Side-chain substitutions in an antibody Fv directed at LSm2

The target is the Sm domain of the probable U6 snRNA-associated Sm-like protein LSm2 from Dictyostelium discoideum.

Target sequence: LFFSFYKSLVGKEITVELKNDLSITGLLQSVDQFLNIKLKDIKVNEEDKYPYMISVKNCFIRGSVVRYVHLPAED

Starting Fv, with heavy and light chains each numbered sequentially: VH: QVQLVQSGAEVKKPGASVKVSCKGSGYNFKRATIHWVRQAPGQRLEWIGEILPRYGSPKYNQKFKGRVTLTVDISASTAYMELSSLRSEDTAVYYCARTDSFDNEEIWGQGTLVTVSS VL: DVVMTQSPLSLPVTPGEPASISCRSSQSLLDPFGDNYLNWYLQKPGQSPQLLIYGASNRASGVPDRFSGSGSGTDFTLKISRVEAEDVGVYYCMQDFYDPDTFGQGTKVEIK

The predicted pose of the binder on its target:
């Protein structure tokens, strides 16, 4: 389980690829032990559809829908 | 020190447009979000929209339905809010405010009075 | 839009005494991580708003410890343990959980 690795990315820009092929880029604010993810300052891509999002500003992603997390370029 | 300085007061007629500038200094302009908020006389604060200069993509309060345009000029460390098709109810003080996810500091500009009258 | 409702709207105070302002949101502001998206601002006469409290209970930089925030979900409170003359102005709660960000009506605090 790589929870401690994901916690080390808090404060960095990451890209999360979902199982439905949607990708979301933003600032990693929080992650929990179930790999649920909170992103802040997400990149707005011309009215992207968010079928389950609360707000573009605060994006919450269930760990169960995550396929990949792409590391920041400056790692 | 972090500072936001806005352009001066404007008097406009109904149907015109206004463009308010907000110049930032003392911080990494590209990194921090600029919010625009207005306050009509005697009324509550009203959020207009925001822009993160790094991405250049604004987000708008739907109430303004394509009448507002937010832009940035990163080289000038300046954000702009343009409001078109002005109505008398758009008379307000317009503020810019800066937030930054890395320093938990929120700084407001001094405000720009826009008066719309015939 | 999320409706933010403040109480009272006018609050005359005596310096040195406590004050309390209530804010209720029409929707819960609590996220799955246990964070609340409720902020308090003070607008002193003739000035721009200034952030006092973020995340329901965290004081912003430079804000005196006589200001405290509490609450969760839909009900929030700002307390001033000992009101001072410089604390006069209009206090606003604001939510930034749902689009658009929305403010309360304001509570005018003044010395009686």
């Amino acid at each position: 389980l790589f929870f401690s690795f994901y916690k080390s990315l808090v404060g960095k820009e990451i890209t999360v690829e979902l199982k439905n092929d949607l990708s979301i880029t933003g600032l990693l604010q929080s992650v929990d032990q179930f790999l649920n993810i909170k992103l802040k300052d997400i990149k707005v891509n011309e009215e992207d559809k968010y079928p389950y999002m609360i707000s573009v500003k605060n994006c919450f992603i269930r760990g169960s829908v995550v396929r990949y997390v792409h590391l920041p370029a400056e790692d | 020190q972090v500072q936001l300085v806005q352009s001066g007061a404007e008097v406009k007629k109904p149907g015109a447009s206004v463009k308010v500038s907000c110049k930032g200094s003392g911080y990494n302009f590209k990194r921090a979000t600029i919010h625009w908020v207005r306050q009509a006389p005697g009324q509550r604060l009203e959020w207009i929209g925001e822009i993160l200069p790094r991405y250049g993509s604004p987000k708008y309060n739907q109430k303004f339905k394509g009448r507002v345009t937010l832009t940035v000029d990163i080289s000038a460390s300046t954000a702009y809010m343009e409001l078109s098709s002005l109505r008398s109810e758009d008379t307000a003080v317009y503020y810019c405010a800066r937030t930054d996810s890395f320093d938990n500091e929120e700084i407001w500009g001094q405000g720009t009075l826009v008066t719309v009258s015939s | 839009d999320v409706v933010m409702t403040q109480s009272p709207l006018s609050l005359p105070v005596t310096p040195g005494e406590p004050a309390s302002i209530s804010c209720r949101s029409s929707q819960s502001l609590l996220d799955p991580f246990g964070d609340n998206y409720l902020n308090w601002y003070l607008q002193k006469p003739g000035q721009s708003p200034q952030l006092l409290i973020y995340g329901a209970s965290n004081r912003a930089s430079g804000v005196p410890d006589r200001f405290s925030g509490s609450g969760s979900g839909t009900d929030f409170t700002l307390k001033i343990s000992r009101v001072e003359a410089e604390d006069v102005g209009v206090y606003y709660c604001m939510q930034d959980f749902y689009d658009p960000d929305t403010f309360g009506q304001g509570t005018k605090v003044e010395i009686k």

The complexes described here are computer models, and every binding outcome is a prediction drawn from them rather than a measurement.

The first trial, light Asp31Glu + Phe97Tyr, is predicted to bind worse than the starting design. Light Asp31 forms a salt bridge with target Lys38, and both original residues rest against target Phe60. The variant cannot be placed reliably, so its contacts are unknown, but this region may have little room for an extra methylene or hydroxyl.

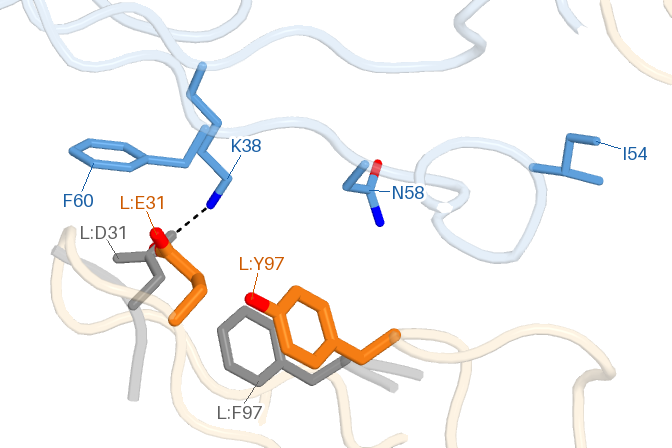
Light Asp31Glu + Phe97Tyr with target Lys38, Asn58 and Phe60, showing old side chains in gray, new ones in orange and target residues in blue. Each close-up shows one of several predicted models, with close polar atoms joined by dashes; the text follows the consensus of the predictions, so the two can differ.

Heavy Thr33Pro + Thr99Ile + Phe102Met also weakens predicted binding. In the heavy chain, Phe102 lies against target Leu27, Thr33 grazes target Asp41, and Thr99 has no lasting contact. No dependable complex emerges to show which substitution matters.

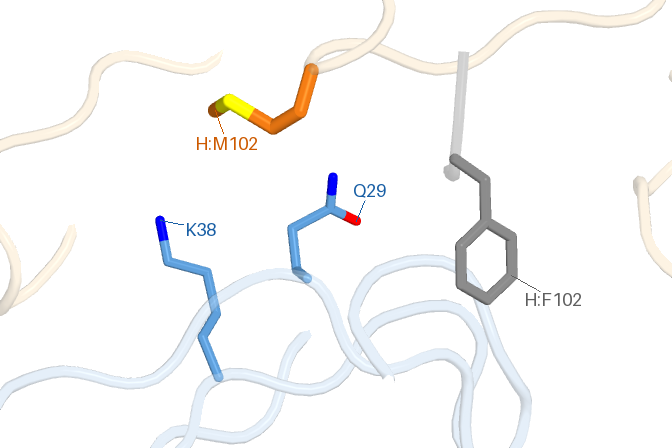
Heavy Phe102Met near target Gln29 and Lys38, with the old binder superposed on the new pose.

With heavy Lys59Ser + light Phe33Tyr, the Fv is less likely to bind, by the model. Heavy Lys59 only brushes the target, whereas light Phe33 nestles among target Ser30, Val31, Asp32, Asn36, Ile37, Lys38 and Phe60. Burying a hydroxyl there could be costly, although the new geometry is uncertain and the lysine's loss may contribute.

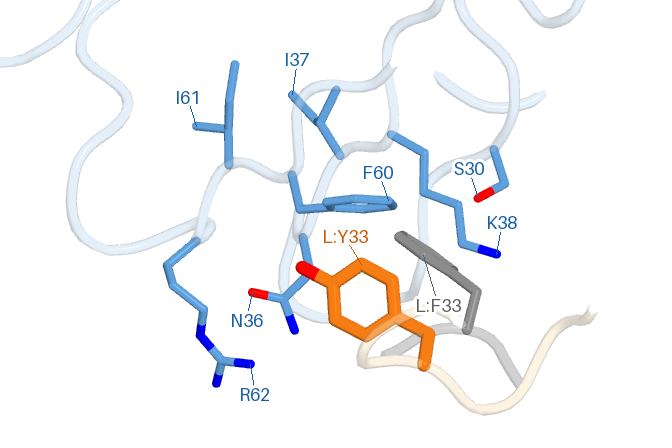
Light Phe33Tyr with target Ser30, Asn36, Ile37, Lys38 and Phe60.

Heavy Ala32Ser + Asn104Gly is predicted to be harmful. Neither original residue touches the target consistently, and the variant has no well-defined binding position, so contacts do not explain the result.

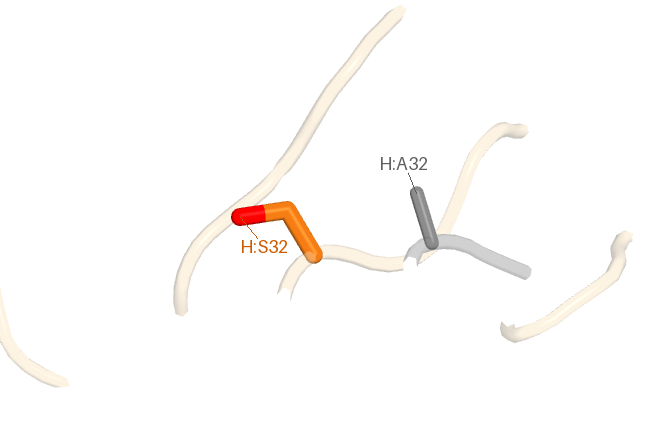
Heavy Ala32Ser, with no target residue near enough to draw.

The trial of heavy Ser57Leu + heavy Phe102Trp + light Pro32Met gives weaker predicted binding. The original residues meet target Val44 (faintly), Leu27 and Phe60, respectively. Every replacement is larger, which makes crowding plausible, but the modeled complex is too uncertain to confirm it.

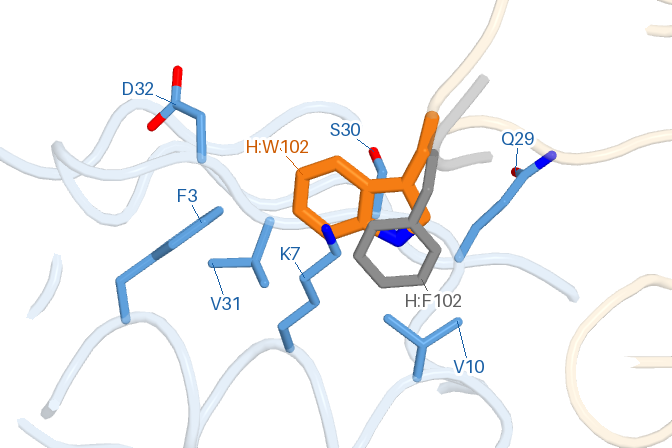
Heavy Phe102Trp near target Phe3, Val10 and Gln29, with the old binder overlaid on the new pose.

Heavy Arg54Asp + Ser57Met + Lys59His is predicted to diminish binding. Heavy Arg54 pairs with target Glu13, while the other two residues make only glancing contact. Replacing that attraction with like charges is the most obvious suspect, though there is no trustworthy structure to check.

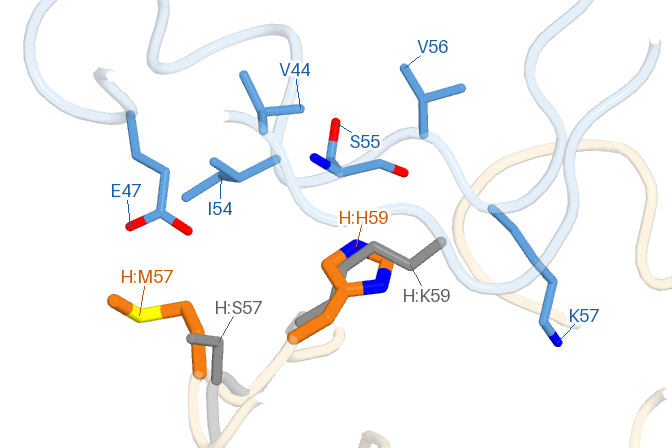
Heavy Ser57Met + Lys59His with target Val44, Glu47, Val56 and Lys57.

Heavy Pro58Ala + light Asp99Leu is predicted to bind better, and this variant replaces the starting design as the current lead. Light Asp99 merely skims target Ser55 and Val56, but the leucine settles against Ser55 and Lys57. A nonpolar side chain may suit this spot, since much of a lysine is hydrocarbon. Heavy position 58 makes no stable contact before or after, yet heavy Thr33 gains a hydrogen bond to target Asp41. Either substitution could account for the gain, and both are carried forward.

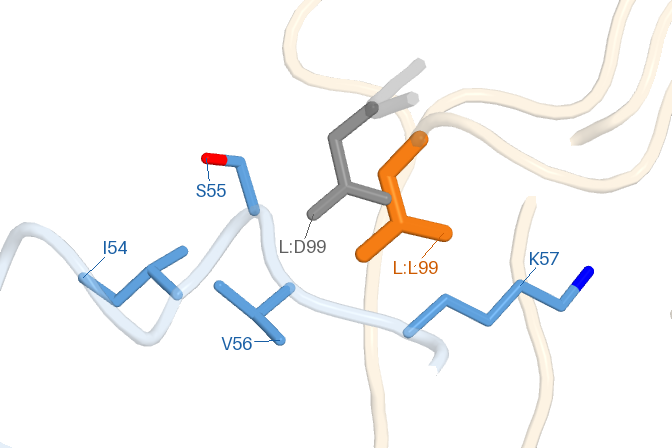
Light Asp99Leu with target Ile54, Ser55, Val56 and Lys57.

For heavy Leu52His + light Asp35Tyr, predicted binding is far weaker than for the current lead. The pair replaces a leucine lying against target Asp41 and removes a carboxylate paired with target Lys38. Tyrosine cannot supply that charge, which may be part of the reason the model finds no convincing placement.

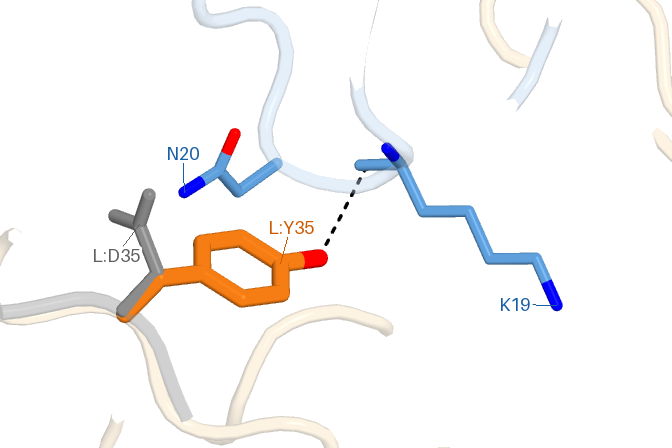
Light Asp35Tyr near target Lys19 and Asn20, with the old binder superposed on the new pose.

Heavy Ala32His + light Leu99Asp is predicted to bind worse. The restored aspartate still touches target Lys57 and forms a main-chain hydrogen bond with Ser55, while the histidine has no regular partner. Elsewhere, heavy Lys30 gains a salt bridge to target Glu74, but heavy Tyr55, Ser101 and Phe102 lose their respective contacts with target Thr25, Asp41 and Leu27. Heavy Glu50 also comes close to the like-charged Asp41. These wider shifts seem to outweigh the gains.

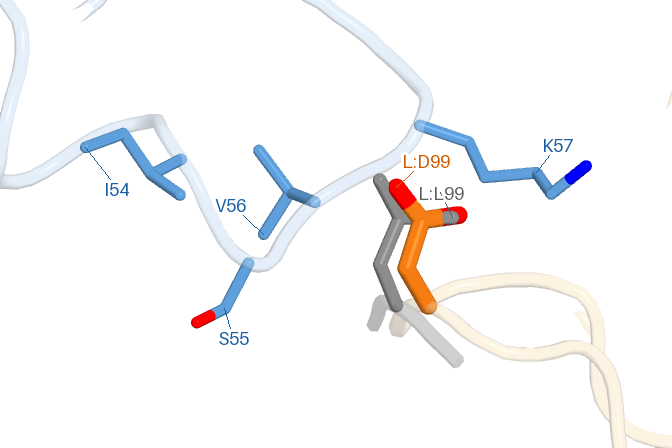
Light Leu99Asp with target Ile54, Ser55, Val56 and Lys57.

Heavy Tyr55Gln + light Phe33Lys makes binding far less likely, by the model. Heavy Tyr55 hydrogen-bonds to target Glu13 and lies against Thr25 and Lys43, and light Phe33 fills the site beside target Lys38 and Phe60. The variant's orientation is unresolved, but losing both rings and bringing a positive charge near Lys38 would plausibly be expensive.

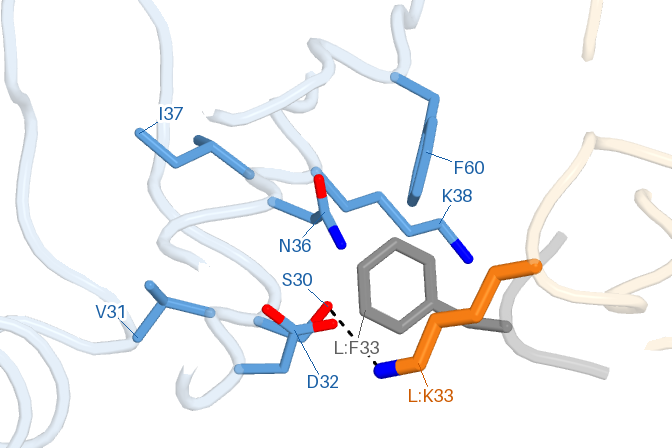
Light Phe33Lys with target Val31, Asp32, Ile37, Lys38 and Phe60.

Predicted binding is weaker with heavy Lys59Trp + Phe102Leu. In the current lead, heavy Lys59 forms a salt bridge with target Glu47, and heavy Phe102 covers target Gly11 and Leu27. Either the lost charge or the smaller hydrophobic surface could be responsible, and the new contacts cannot be assigned.

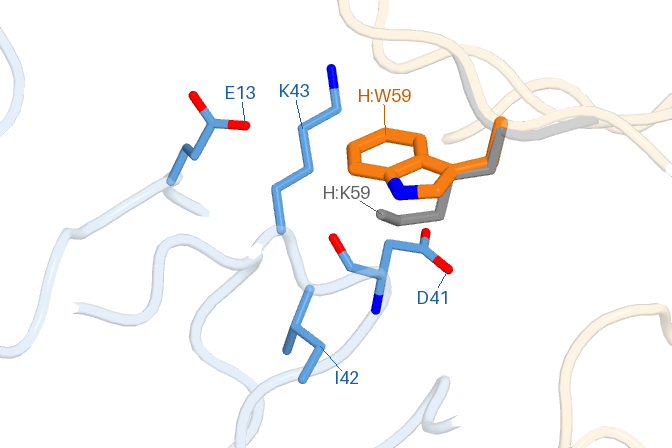
Heavy Lys59Trp near target Glu13, Asp41 and Lys43, with the old binder overlaid on the new pose.

Heavy Tyr55Thr + light Tyr37Arg is predicted to be very harmful. Light Tyr37 hydrogen-bonds to target Lys38 and leans on Asn58, so an arginine there might repel the lysine. Threonine is probably too short to reproduce the contacts of heavy Tyr55 around target Glu13. The model settles on no clear arrangement.

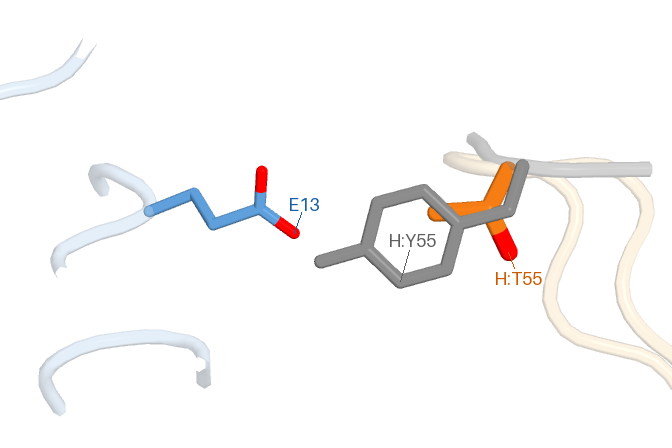
Heavy Tyr55Thr near target Glu13, with the old binder superposed on the new pose.

Heavy Glu50Met + light Asp96Tyr is predicted to bind slightly worse. Methionine stays against target Lys57 but cannot keep the glutamate's salt bridge, and light position 96 remains marginal with either side chain. Heavy Lys59 gains hydrogen bonds to the target backbone at Met53 and Ile54, while heavy Thr33 loses its bond to target Asp41 and light Tyr37 its packing against target Asn58. The exchanges may nearly cancel.

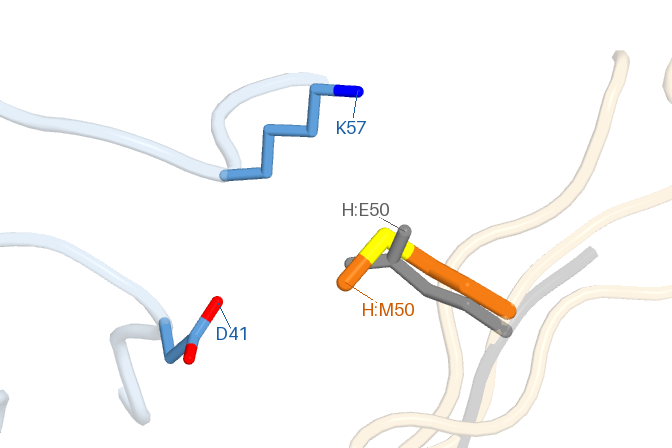
Heavy Glu50Met with target Asp41 and Lys57.

Heavy Leu52Tyr + light Asp31Met is predicted to diminish binding sharply. A bulky ring replaces the leucine beside target Asp41, and the light chain gives up a salt bridge to target Lys38. No reliable complex results. The outcome echoes heavy Leu52His + light Asp35Tyr, though neither trial separates the leucine's role from the acid's.

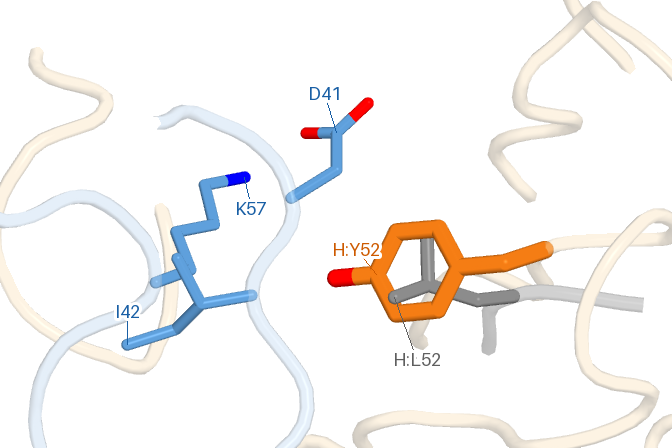
Heavy Leu52Tyr with target Asp41, Ile42 and Lys57.

Heavy Thr33Lys + light Leu99Asp leaves predicted binding about the same, and the current lead stands. The lysine turns a hydrogen bond with target Asp41 into a salt bridge, but sits near the positive target Lys57. Light position 99 falls back to fleeting contact with target Ser55, Val56 and Lys57. The new ion pair may offset the lost packing, or both effects may be small.

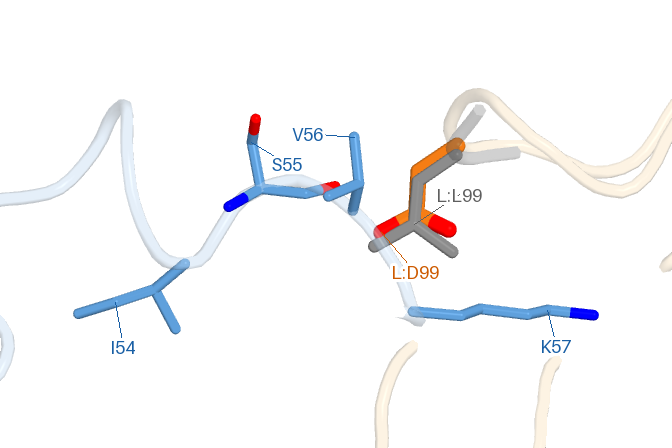
Light Leu99Asp beside target Ser55, Val56 and Lys57.

With heavy Arg54Tyr + light Tyr37His, the Fv is predicted to bind far worse. Tyrosine cannot form the arginine's salt bridge with target Glu13, and histidine may not reach target Lys38 as light Tyr37 does. This reading rests on the old contacts, since the variant's position is poorly defined.

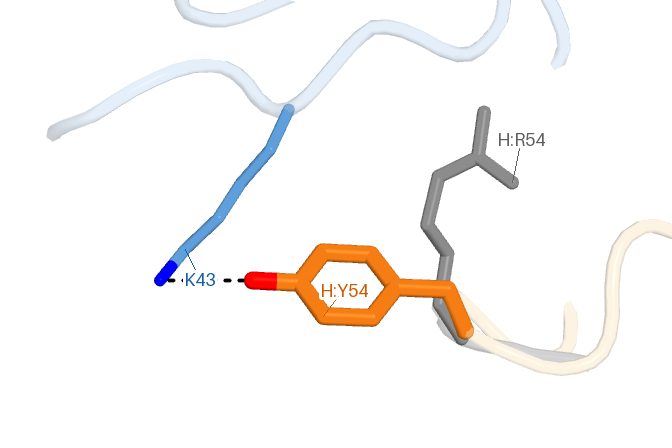
Heavy Arg54Tyr near target Lys43, with the old binder overlaid on the new pose.

Heavy Thr33Pro + Phe102Met + Asn104Tyr is predicted to boost binding, and all three substitutions enter the current lead. Proline presses against target Asp41 in place of the threonine's hydrogen bond. Methionine touches target Gly11 and Gln29, where phenylalanine touches Gly11 and Leu27. Tyrosine hydrogen-bonds to Gln29 from a previously idle position. The gain comes despite the loss of the salt bridge from heavy Glu50 to target Lys57.

The same proline and methionine appear in the unfavorable second trial. That makes heavy Tyr104 an attractive explanation, but the trials also differ at heavy positions 58 and 99 and light position 99, so it cannot take sole credit.

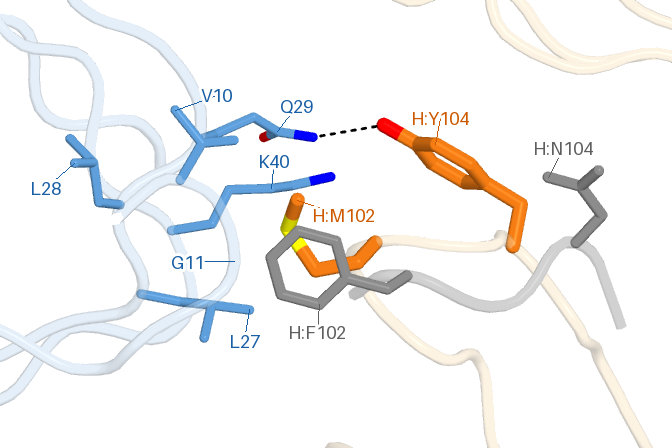
Heavy Phe102Met + Asn104Tyr with target Gly11, Leu27, Gln29 and Lys40.

Heavy Pro33Lys + Ala58Pro + Met102Phe is predicted to be harmless, but offers no clear gain and is not retained. The lysine again pairs with target Asp41 while approaching Lys57, the phenylalanine lies on target Val10 and Gly11, and heavy position 58 still lacks a partner. Heavy Glu50 regains its salt bridge, while light Tyr37 and Phe97 lose contacts with target Asn58. These positions appear to allow more than one comparable combination.

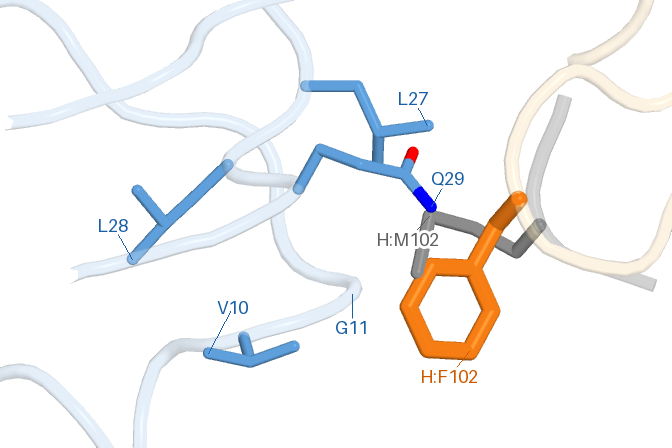
Heavy Met102Phe with target Val10, Gly11, Leu27 and Gln29.

Heavy Arg31Lys + Thr99Ile gives slightly stronger predicted binding and becomes the current lead. The lysine just reaches target Asp41, the isoleucine makes no persistent contact, and heavy Met102 slips away from target Gly11. Contacts do not account for the small gain. All three substitutions of the second trial are now present, which suggests that their effect depends on the surrounding sequence.

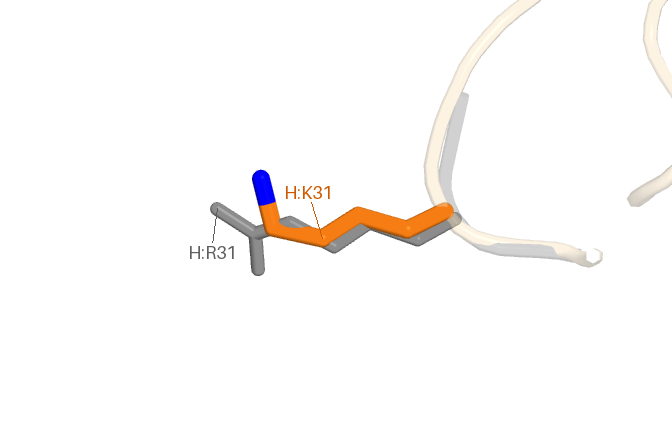
Heavy Arg31Lys, with no target residue close enough to be shown.

This last variant is the best overall. It carries heavy Arg31Lys + Thr33Pro + Pro58Ala + Thr99Ile + Phe102Met + Asn104Tyr together with light Asp99Leu. It is predicted to bind far better than the starting design, with moderate confidence in the modeled interface.

Final Fv: VH: QVQLVQSGAEVKKPGASVKVSCKGSGYNFKKAPIHWVRQAPGQRLEWIGEILPRYGSAKYNQKFKGRVTLTVDISASTAYMELSSLRSEDTAVYYCARIDSMDYEEIWGQGTLVTVSS VL: DVVMTQSPLSLPVTPGEPASISCRSSQSLLDPFGDNYLNWYLQKPGQSPQLLIYGASNRASGVPDRFSGSGSGTDFTLKISRVEAEDVGVYYCMQDFYLPDTFGQGTKVEIK

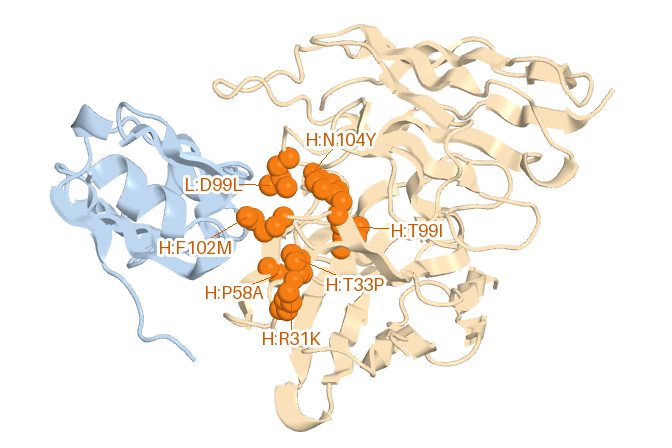
The whole final complex, with the target in pale blue, the binder in pale orange and side chains that differ from the start as orange spheres.

The predictions favor a binder that preserves two anchoring regions. Around target Lys38 and Phe60, they favor aspartates at light 31 and 35, a hydrogen-bonding tyrosine at light 37, and nonpolar packing from light Pro32, Phe33 and Phe97. Around target Glu13, Asp41 and Lys43, they favor leucine at heavy 52, a positive arginine at heavy 54 and tyrosine at heavy 55. Every large predicted loss alters both regions at once, so the evidence supports these groups more firmly than any single member.

The remaining positions allow more freedom. The favored combination has leucine at light 99 against target Ser55, proline at heavy 33 against target Asp41, methionine at heavy 102 over target Leu27 and Gln29, and tyrosine at heavy 104, although that tyrosine's hydrogen bond is not among the final model's main contacts. Lysine at heavy 33 and phenylalanine at heavy 102 are tolerated in some settings. Target Lys57 keeps an acidic partner in light Asp101. By these predictions, the changes to avoid are removing the charged partners of target Lys38 and Glu13, placing like charges beside them, and replacing the anchoring aromatic rings, even with close relatives.